# Antibody variants against a Thermotoga Rrf2 family regulator

One helical aspartate stood out on the target, an Rrf2 family transcriptional regulator from Thermotoga: in the starting model, side chains from three different loops of the antibody Fv converged on it. Around it lay further acidic residues, exposed backbone groups and a patch of aliphatic side chains.

Target sequence: MFGKCQKHVRYALRLLVRLSLENRPMSSSELAEKELITRNFALKVLHYLKRSGLVNSIKGKNGGFVLAKSPDEISFLDVISVFEKDLVIVDCNSRCKNYRACRVKYFWNWLSDYLKDLFSNITIKDIASGTFTFHLEKLS

Starting Fv: VH: EVQLVQSGAEVKKPGSSVKVSCKASGYTFTDRNMHWVRQAPGQGLEWIGEINPKDGEAKYNQKFKDRATLTVDKSTSTAYMELSSLRSEDTAVYYCARYGDQPPARGFGVWGQGTLVTVSS VL: DIQMTQSPSSVSASVGDRVTITCKASQSIWKHLAWYQQKPGKSPKLLIYKTGNLQSGVPSRFSDSGSGTDFTLTISSLQPEDFATYFCQQDRGLPYTFGGGTKVEIK

Modelled complex:
């Protein structure tokens, strides 16, 4: 369900952008402080990102979290995919009449595919540099 | 021009090890993870693993985890894949590959020429 | 592991024909799919990545579509240089996995 993971996606994005801009190992405490969230929440999000291969942890005194790959290799679609099994905007199963879902379902499926295409082209690098609107011009 | 140049073909006996090199040029070596992929004769492609040259951390396909070792040498911009306890079914062309530079930086856009490893008694 | 099932295993076609190749994932991979072309004795060549993104220098007759589990590669007008083997690949999850390949033969 898209909305139920919205907070995790939002803060995952902020943490990844922070790591991209700082370009150094950062502790969970430092990340939490800079992003104005609790350390426990930051750790929870970082755990998901690490399990998904988007961040690594480096041990030691100068350790912390780093990006596991370059910022232009991490798309917004990758970030959403950490927290959602599928991008479903509308669940047209039991709540829609079968006959109405035939037409409205096609619109929602089209919109989902359009958004997935857009999100696959926006990277952490684009977001960190503010150049993500370039992709909107490409679509026109 | 980004290039990945691999070491030459090798013939090995069962139970031995092989170490294939992949020298990178035309880009900052630490900017992209290096991936290893193999292709048995007449077969499809199989991902072995990847290594982050910044920190030397590798991730492996579980199938190869006990026998494959990925390393890098930052001073020579060279990645290595070592496969131990070789069997005849390990006969394949071994490729190094990295993501392409075109935004978004996705897909294996750059490949080495491949290294044929033949395992026979 | 996410298994990629590719069909057909081979196709014979004439120059100018429209060719379609399908690839099915064992679970949703969203748009995390790439297509490669491979000619005998050569390394794979990236055609399309993240479904819908054409690699620089790849002719516009190559396109793909799909989302979730079902994907297609289309060559809109087959050219003599297009006979090769084509592979799909998912990068949603580790290990990355490839389809079994489709050999396109020109009649």

All structures and binding effects described here came from prediction rather than measurement. The prefixes H: and L: mark the antibody's heavy and light chains, and target residues carry no prefix. Numbering is sequential along each chain. Each mutant was built on and compared with the reference, the best design up to that point.

## 1. H:Arg106→Leu and L:His32→Gln

The predicted call on H:Arg106→Leu with L:His32→Gln was no real difference, and the starting design remained the reference. The arginine had formed a salt bridge with Asp78 and a hydrogen bond to the Glu73 backbone, while the histidine had hydrogen-bonded to Asp78 and Ser81. Their replacements only grazed the target.

Elsewhere, H:Arg32 exchanged its Ser70 hydrogen bond for a Glu73 salt bridge, and H:Lys59 gained a bond to the Gly53 backbone. These shifts may have offset the losses.

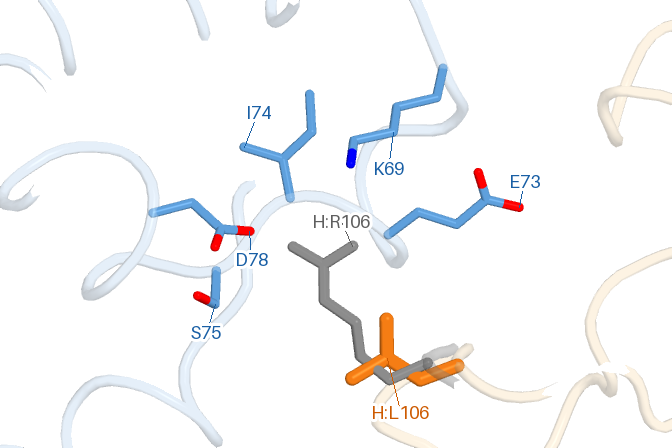
H:Arg106→Leu near Glu73 and Asp78, with the old side chain gray, the new one orange and target residues blue. Only one of the repeated predictions is pictured each time, with dashes for its possible hydrogen bonds; the discussion ignores those that don't recur across predictions.

## 2. H:Arg32→Ala and L:His32→Lys

On this prediction, H:Arg32→Ala with L:His32→Lys made binding much weaker. The mutant could not be placed reliably on the target. Alanine could supply neither the arginine's salt bridge to Asp72 nor its hydrogen bond to Ser70, and lysine may have fitted poorly where the histidine ring had met Leu77 and Asp78. The two effects were not separated.

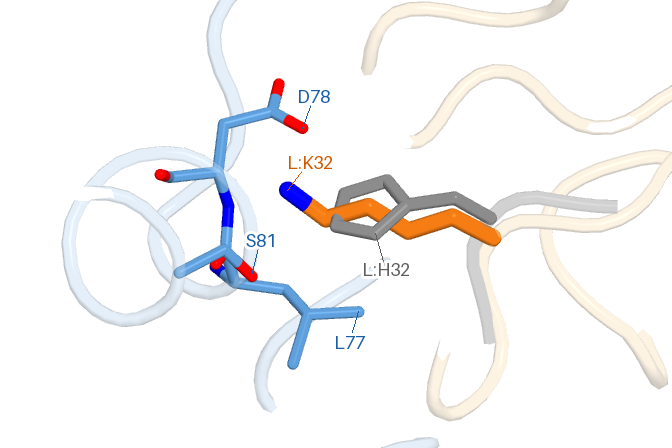
L:His32→Lys overlaid on the reference pose beside Leu77, Asp78 and Ser81.

## 3. L:Arg92→Asn

L:Arg92→Asn was a large loss for predicted binding and left no dependable binding geometry. Arginine had rested against Ser81 and hydrogen-bonded to the backbone of Ser81 and Glu84. Asparagine, although also a hydrogen-bond donor, was probably too short to reach those groups.

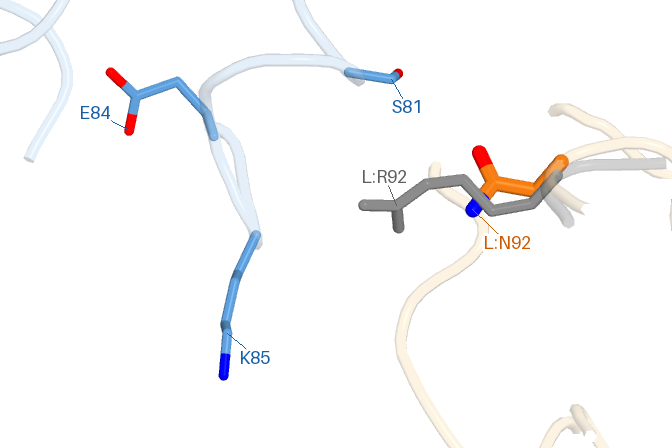
L:Arg92→Asn overlaid on the reference pose beside Ser81, Glu84 and Lys85.

## 4. H:Ala105→Glu and L:Lys50→Asn

Relative to the reference, H:Ala105→Glu with L:Lys50→Asn sharply reduced computed binding, and the docking became uncertain. The alanine had lain against Asp72 and Glu73, while the lysine had paired with Asp78. Adding a negative charge and removing a positive one plausibly both disfavored this acidic surface, though either could have dominated.

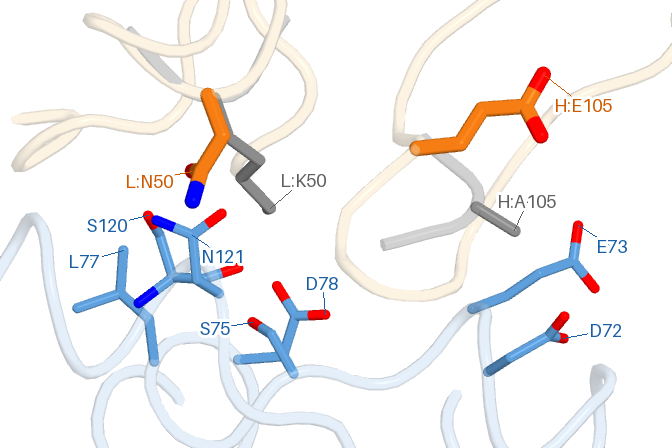
H:Ala105→Glu and L:Lys50→Asn overlaid on the reference pose near Asp72, Glu73, Asp78 and Ser120.

## 5. H:Glu57→Val

The H:Glu57→Val mutant's predicted affinity increased greatly, and it became the reference. Glutamate had made only marginal contact with Asn56, on a target strand, whereas valine at this CDR-H2 position packed against it. A compact, uncharged side chain probably fitted better and cost less to remove from water. H:Arg32 also traded its Ser70 hydrogen bond for a Glu73 salt bridge, a switch that had come without net benefit in mutant 1.

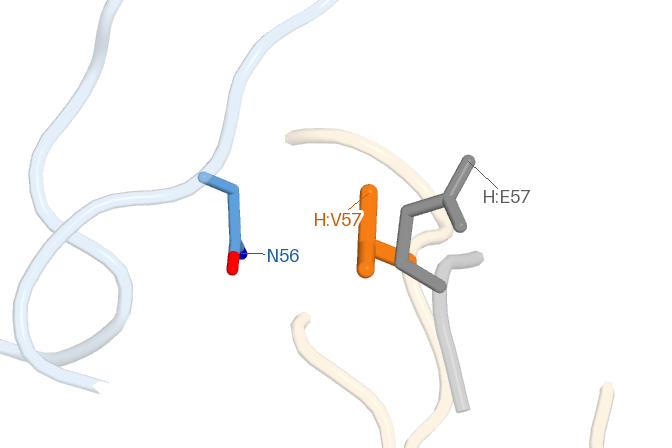
H:Glu57→Val beside Asn56.

## 6. L:Lys50→Leu

For L:Lys50→Leu, the computed call was about the same, and the mutation was not kept. In the new reference, this CDR-L2 lysine leaned on Ser120 but lacked its earlier salt bridge to Asp78. Leucine only brushed Ser120, suggesting that this packing contributed little.

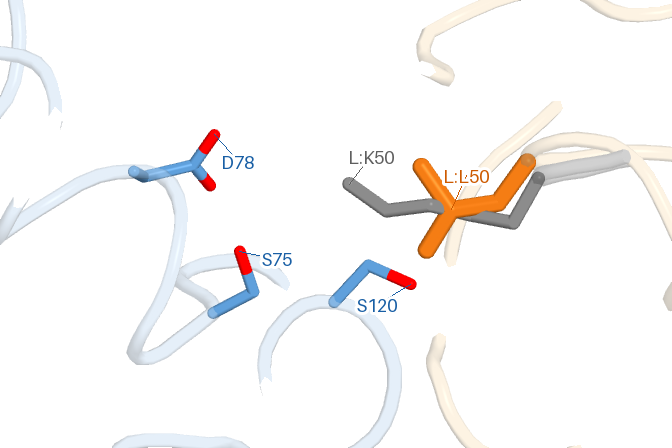
L:Lys50→Leu near Ser75, Asp78 and Ser120.

## 7. H:Asn33→His

H:Asn33→His was predicted to make binding far weaker, with no credible placement of the antibody. The CDR-H1 asparagine had hydrogen-bonded to the backbone of Ala68 in a target loop. The bulkier imidazole ring probably could not reproduce that geometry.

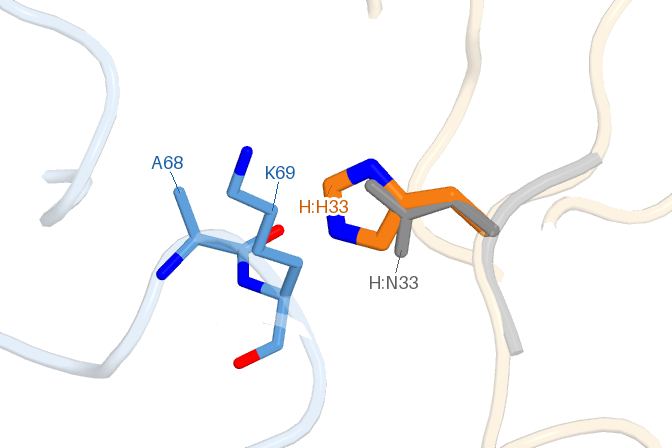
H:Asn33→His overlaid on the reference pose beside Ala68 and Lys69.

## 8. H:Arg32→Asn and H:Ala105→His

H:Arg32→Asn with H:Ala105→His was a severe loss for modelled binding, and the complex was poorly defined. Neutral asparagine could not replace the arginine's salt bridges to Asp72 and Glu73. Histidine may also have crowded the spot where H:Ala105 and Asp72 had bonded backbone to backbone. Neither mutation was isolated.

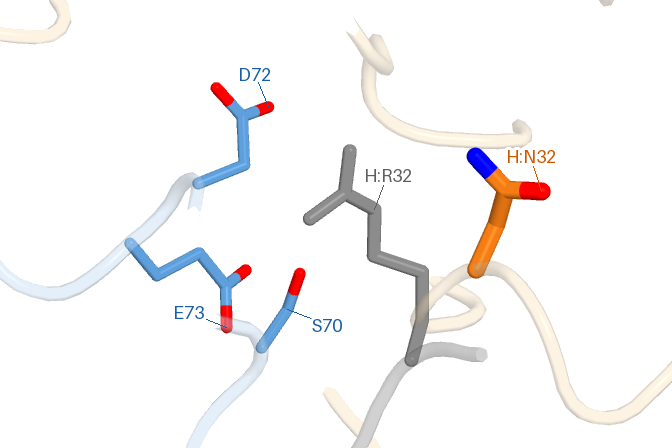
H:Arg32→Asn near Ser70, Asp72 and Glu73.

## 9. H:Asp55→Glu and L:Trp30→Phe

The effect of H:Asp55→Glu with L:Trp30→Phe was to reduce predicted binding. Glutamate retained the aspartate's hydrogen bond to Asn56 and its contact with Ile58. Phenylalanine, like the CDR-L1 tryptophan, lay against Leu77, Ser81, Lys85, Asp86, Leu87 and Lys116. The unchanged contacts did not explain the decline.

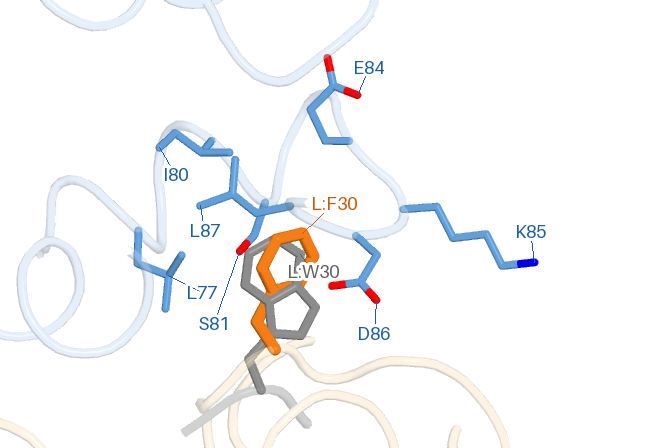
L:Trp30→Phe among Leu77, Ile80, Ser81 and the Glu84–Leu87 loop.

## 10. H:Lys54→Asn and H:Asp55→Lys

With H:Lys54→Asn and H:Asp55→Lys, expected affinity decreased steeply, and no trustworthy pose emerged. The original residues had hydrogen-bonded to Asn23 and Asn56, respectively. The shorter asparagine may have fallen short of Asn23, or the new lysine may have been ill suited to the surface around Ile58.

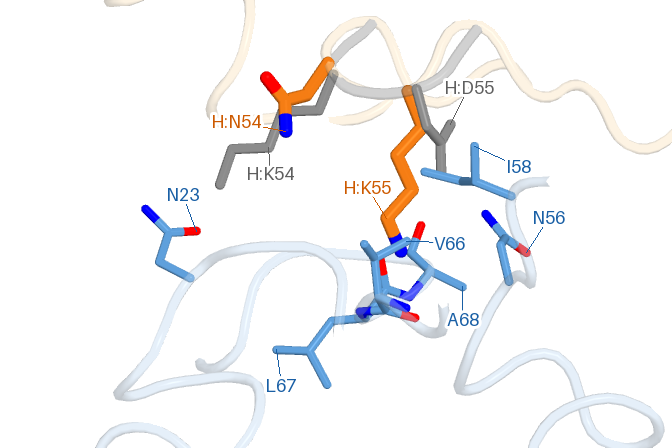
H:Lys54→Asn and H:Asp55→Lys overlaid on the reference pose near Asn23, Asn56 and Ile58.

## 11. H:Arg32→Gly and H:Asn33→Asp

The prediction for H:Arg32→Gly with H:Asn33→Asp came out far worse, leaving the binding mode unresolved. Glycine removed the side chain that had paired with Asp72 and Glu73, and aspartate lacked the amide donor suited to the Ala68 backbone. Both made CDR-H1 more negative beside an acidic patch, so either may have been responsible.

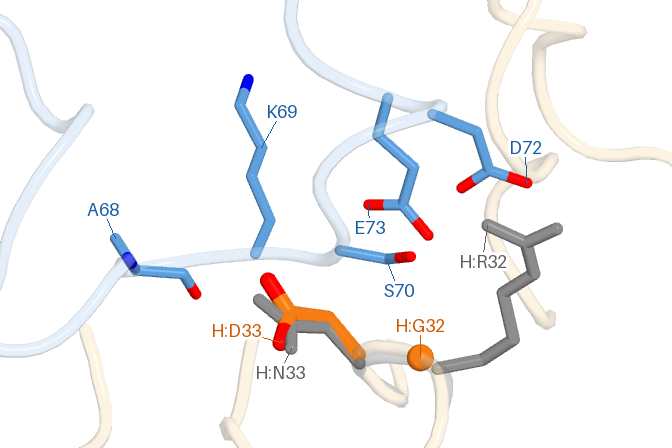
H:Arg32→Gly and H:Asn33→Asp overlaid on the reference pose near Ala68, Asp72 and Glu73.

## 12. H:Ala105→Pro and L:Trp30→Tyr

As modelled, H:Ala105→Pro with L:Trp30→Tyr weakened binding greatly and gave no reliable complex. Proline, lacking a backbone NH, may have broken the main-chain bond to Asp72 or distorted CDR-H3. Tyrosine offered a smaller ring and a polar hydroxyl where tryptophan had covered Leu77 and Leu87. Their shares of the loss were unknown.

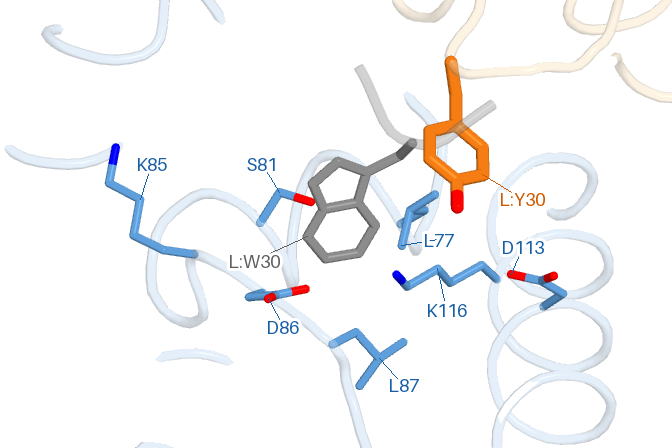
L:Trp30→Tyr near Leu77, Leu87, Asp113 and Lys116.

## 13. H:Asn52→Asp

H:Asn52→Asp was a major loss for computed binding, and the antibody's position became uncertain. The asparagine had hydrogen-bonded to the Ala68 backbone. Because the two side chains were similar in shape, the likely penalty was a negative charge close to a backbone carbonyl, beyond any cost of losing the bond itself.

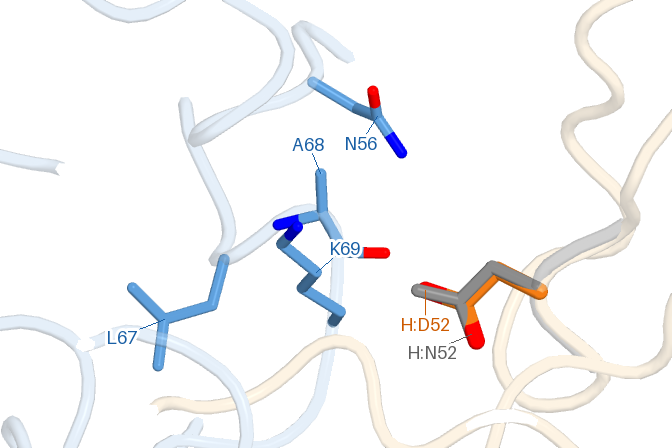
H:Asn52→Asp overlaid on the reference pose near Asn56, Leu67 and Ala68.

## 14. H:Lys54→Glu and L:Trp30→Ser

Compared with the reference, H:Lys54→Glu with L:Trp30→Ser strongly reduced predicted binding and yielded no convincing pose. Glutamate reversed the charge of the residue that had bonded to Asn23, while serine gave up the tryptophan's broad packing surface. This pair alone could not show which mattered more.

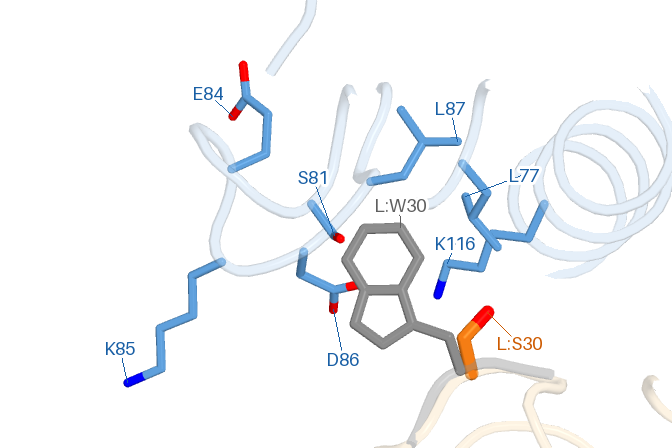
L:Trp30→Ser overlaid on the reference pose near Leu77, Ser81 and Leu87.

## 15. L:Trp30→Ala

The L:Trp30→Ala mutant's computed affinity fell sharply, and its interface could not be modelled with confidence. This single mutation isolated the tryptophan's importance. A methyl group presumably left bare most of the surface that the indole had covered between Leu77, Leu87 and Lys116.

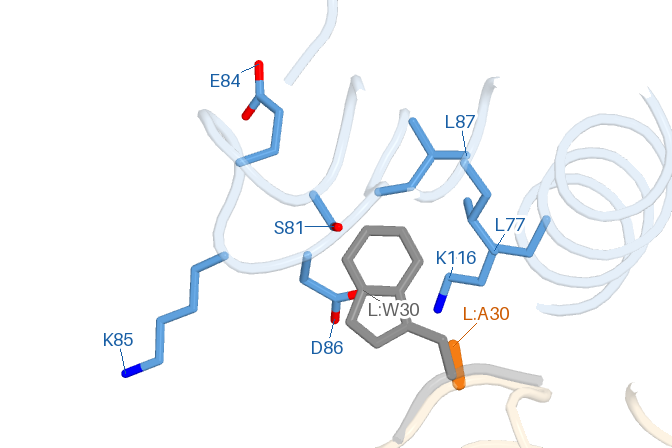
L:Trp30→Ala overlaid on the reference pose near Leu77, Leu87 and Lys116.

## 16. L:Trp30→Arg

The modelled call on L:Trp30→Arg was far worse, again without a settled pose. Arginine was large and could in principle have paired with Glu84 or Asp86, yet it did not substitute for tryptophan. The patch appeared to favor a broad aromatic face over length or charge.

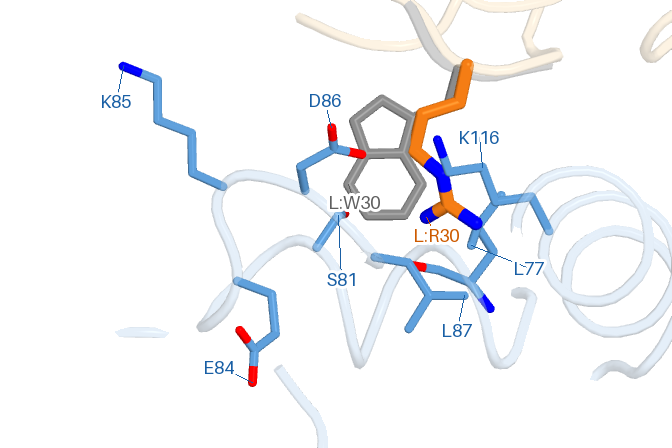
L:Trp30→Arg overlaid on the reference pose near Leu77, Glu84, Asp86 and Leu87.

## 17. H:Asp55→Tyr and L:Thr51→Ala

On this prediction, H:Asp55→Tyr with L:Thr51→Ala made binding stronger, and the mutant became the reference. Tyrosine gave up the hydrogen bond to Asn56 but extended the packing from Ile58 to Pro25 and Val66. The light-chain alanine, like the threonine before it, scarcely reached Asp117, and H:Asn52 lost its bond to Ala68. Covering the nonpolar patch with a ring was the likelier source of the gain, although neither mutation was tested alone.

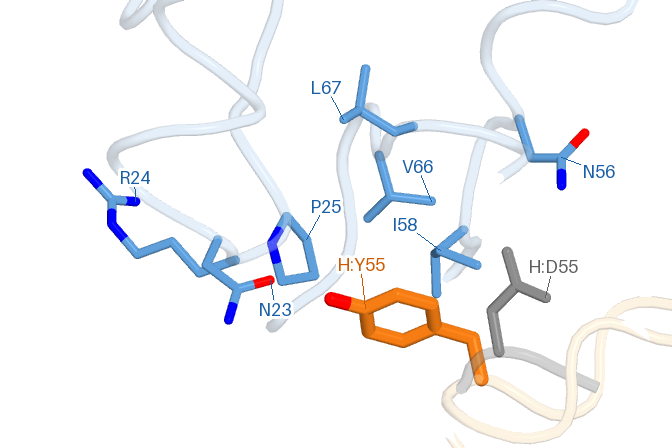
H:Asp55→Tyr near Pro25, Asn56, Ile58 and Val66.

## The final design and what the predictions favored

The best design carried H:Glu57→Val, H:Asp55→Tyr and L:Thr51→Ala. It was predicted to bind far better than the starting Fv, with a confidently modelled interface.

Final Fv: VH: EVQLVQSGAEVKKPGSSVKVSCKASGYTFTDRNMHWVRQAPGQGLEWIGEINPKYGVAKYNQKFKDRATLTVDKSTSTAYMELSSLRSEDTAVYYCARYGDQPPARGFGVWGQGTLVTVSS VL: DIQMTQSPSSVSASVGDRVTITCKASQSIWKHLAWYQQKPGKSPKLLIYKAGNLQSGVPSRFSDSGSGTDFTLTISSLQPEDFATYFCQQDRGLPYTFGGGTKVEIK

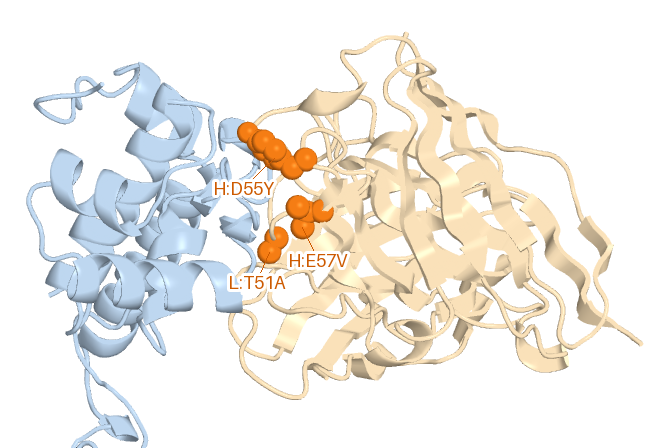
The final complex, with the target pale blue, the antibody pale orange and the side chains that differ from the start as orange spheres.

On the light chain, the predictions favored the large aromatic L:Trp30 against Leu77, Ile80 and the Glu84–Leu87 loop, and the long donor L:Arg92 at the Ser81 backbone. On the heavy chain, they favored small neutral amides, H:Asn33 and H:Asn52, near Ala68, and the compact nonpolar H:Val57 against Asn56. Paired mutations gave less direct support for the aromatic H:Tyr55 over Pro25, Ile58 and Val66, the positive H:Arg32 at Asp72 and Glu73, the donor H:Lys54 at Asn23, and the small H:Ala105 beside Asp72.

The contacts around Asp78, despite their prominence, tolerated some substitution. The changes to avoid, on these predictions, were a small or charged replacement for L:Trp30, a shorter side chain at L:Arg92, added bulk where the antibody closely approached the target backbone, and negative charge near Ala68 or, less certainly, near Asp72 and Glu73.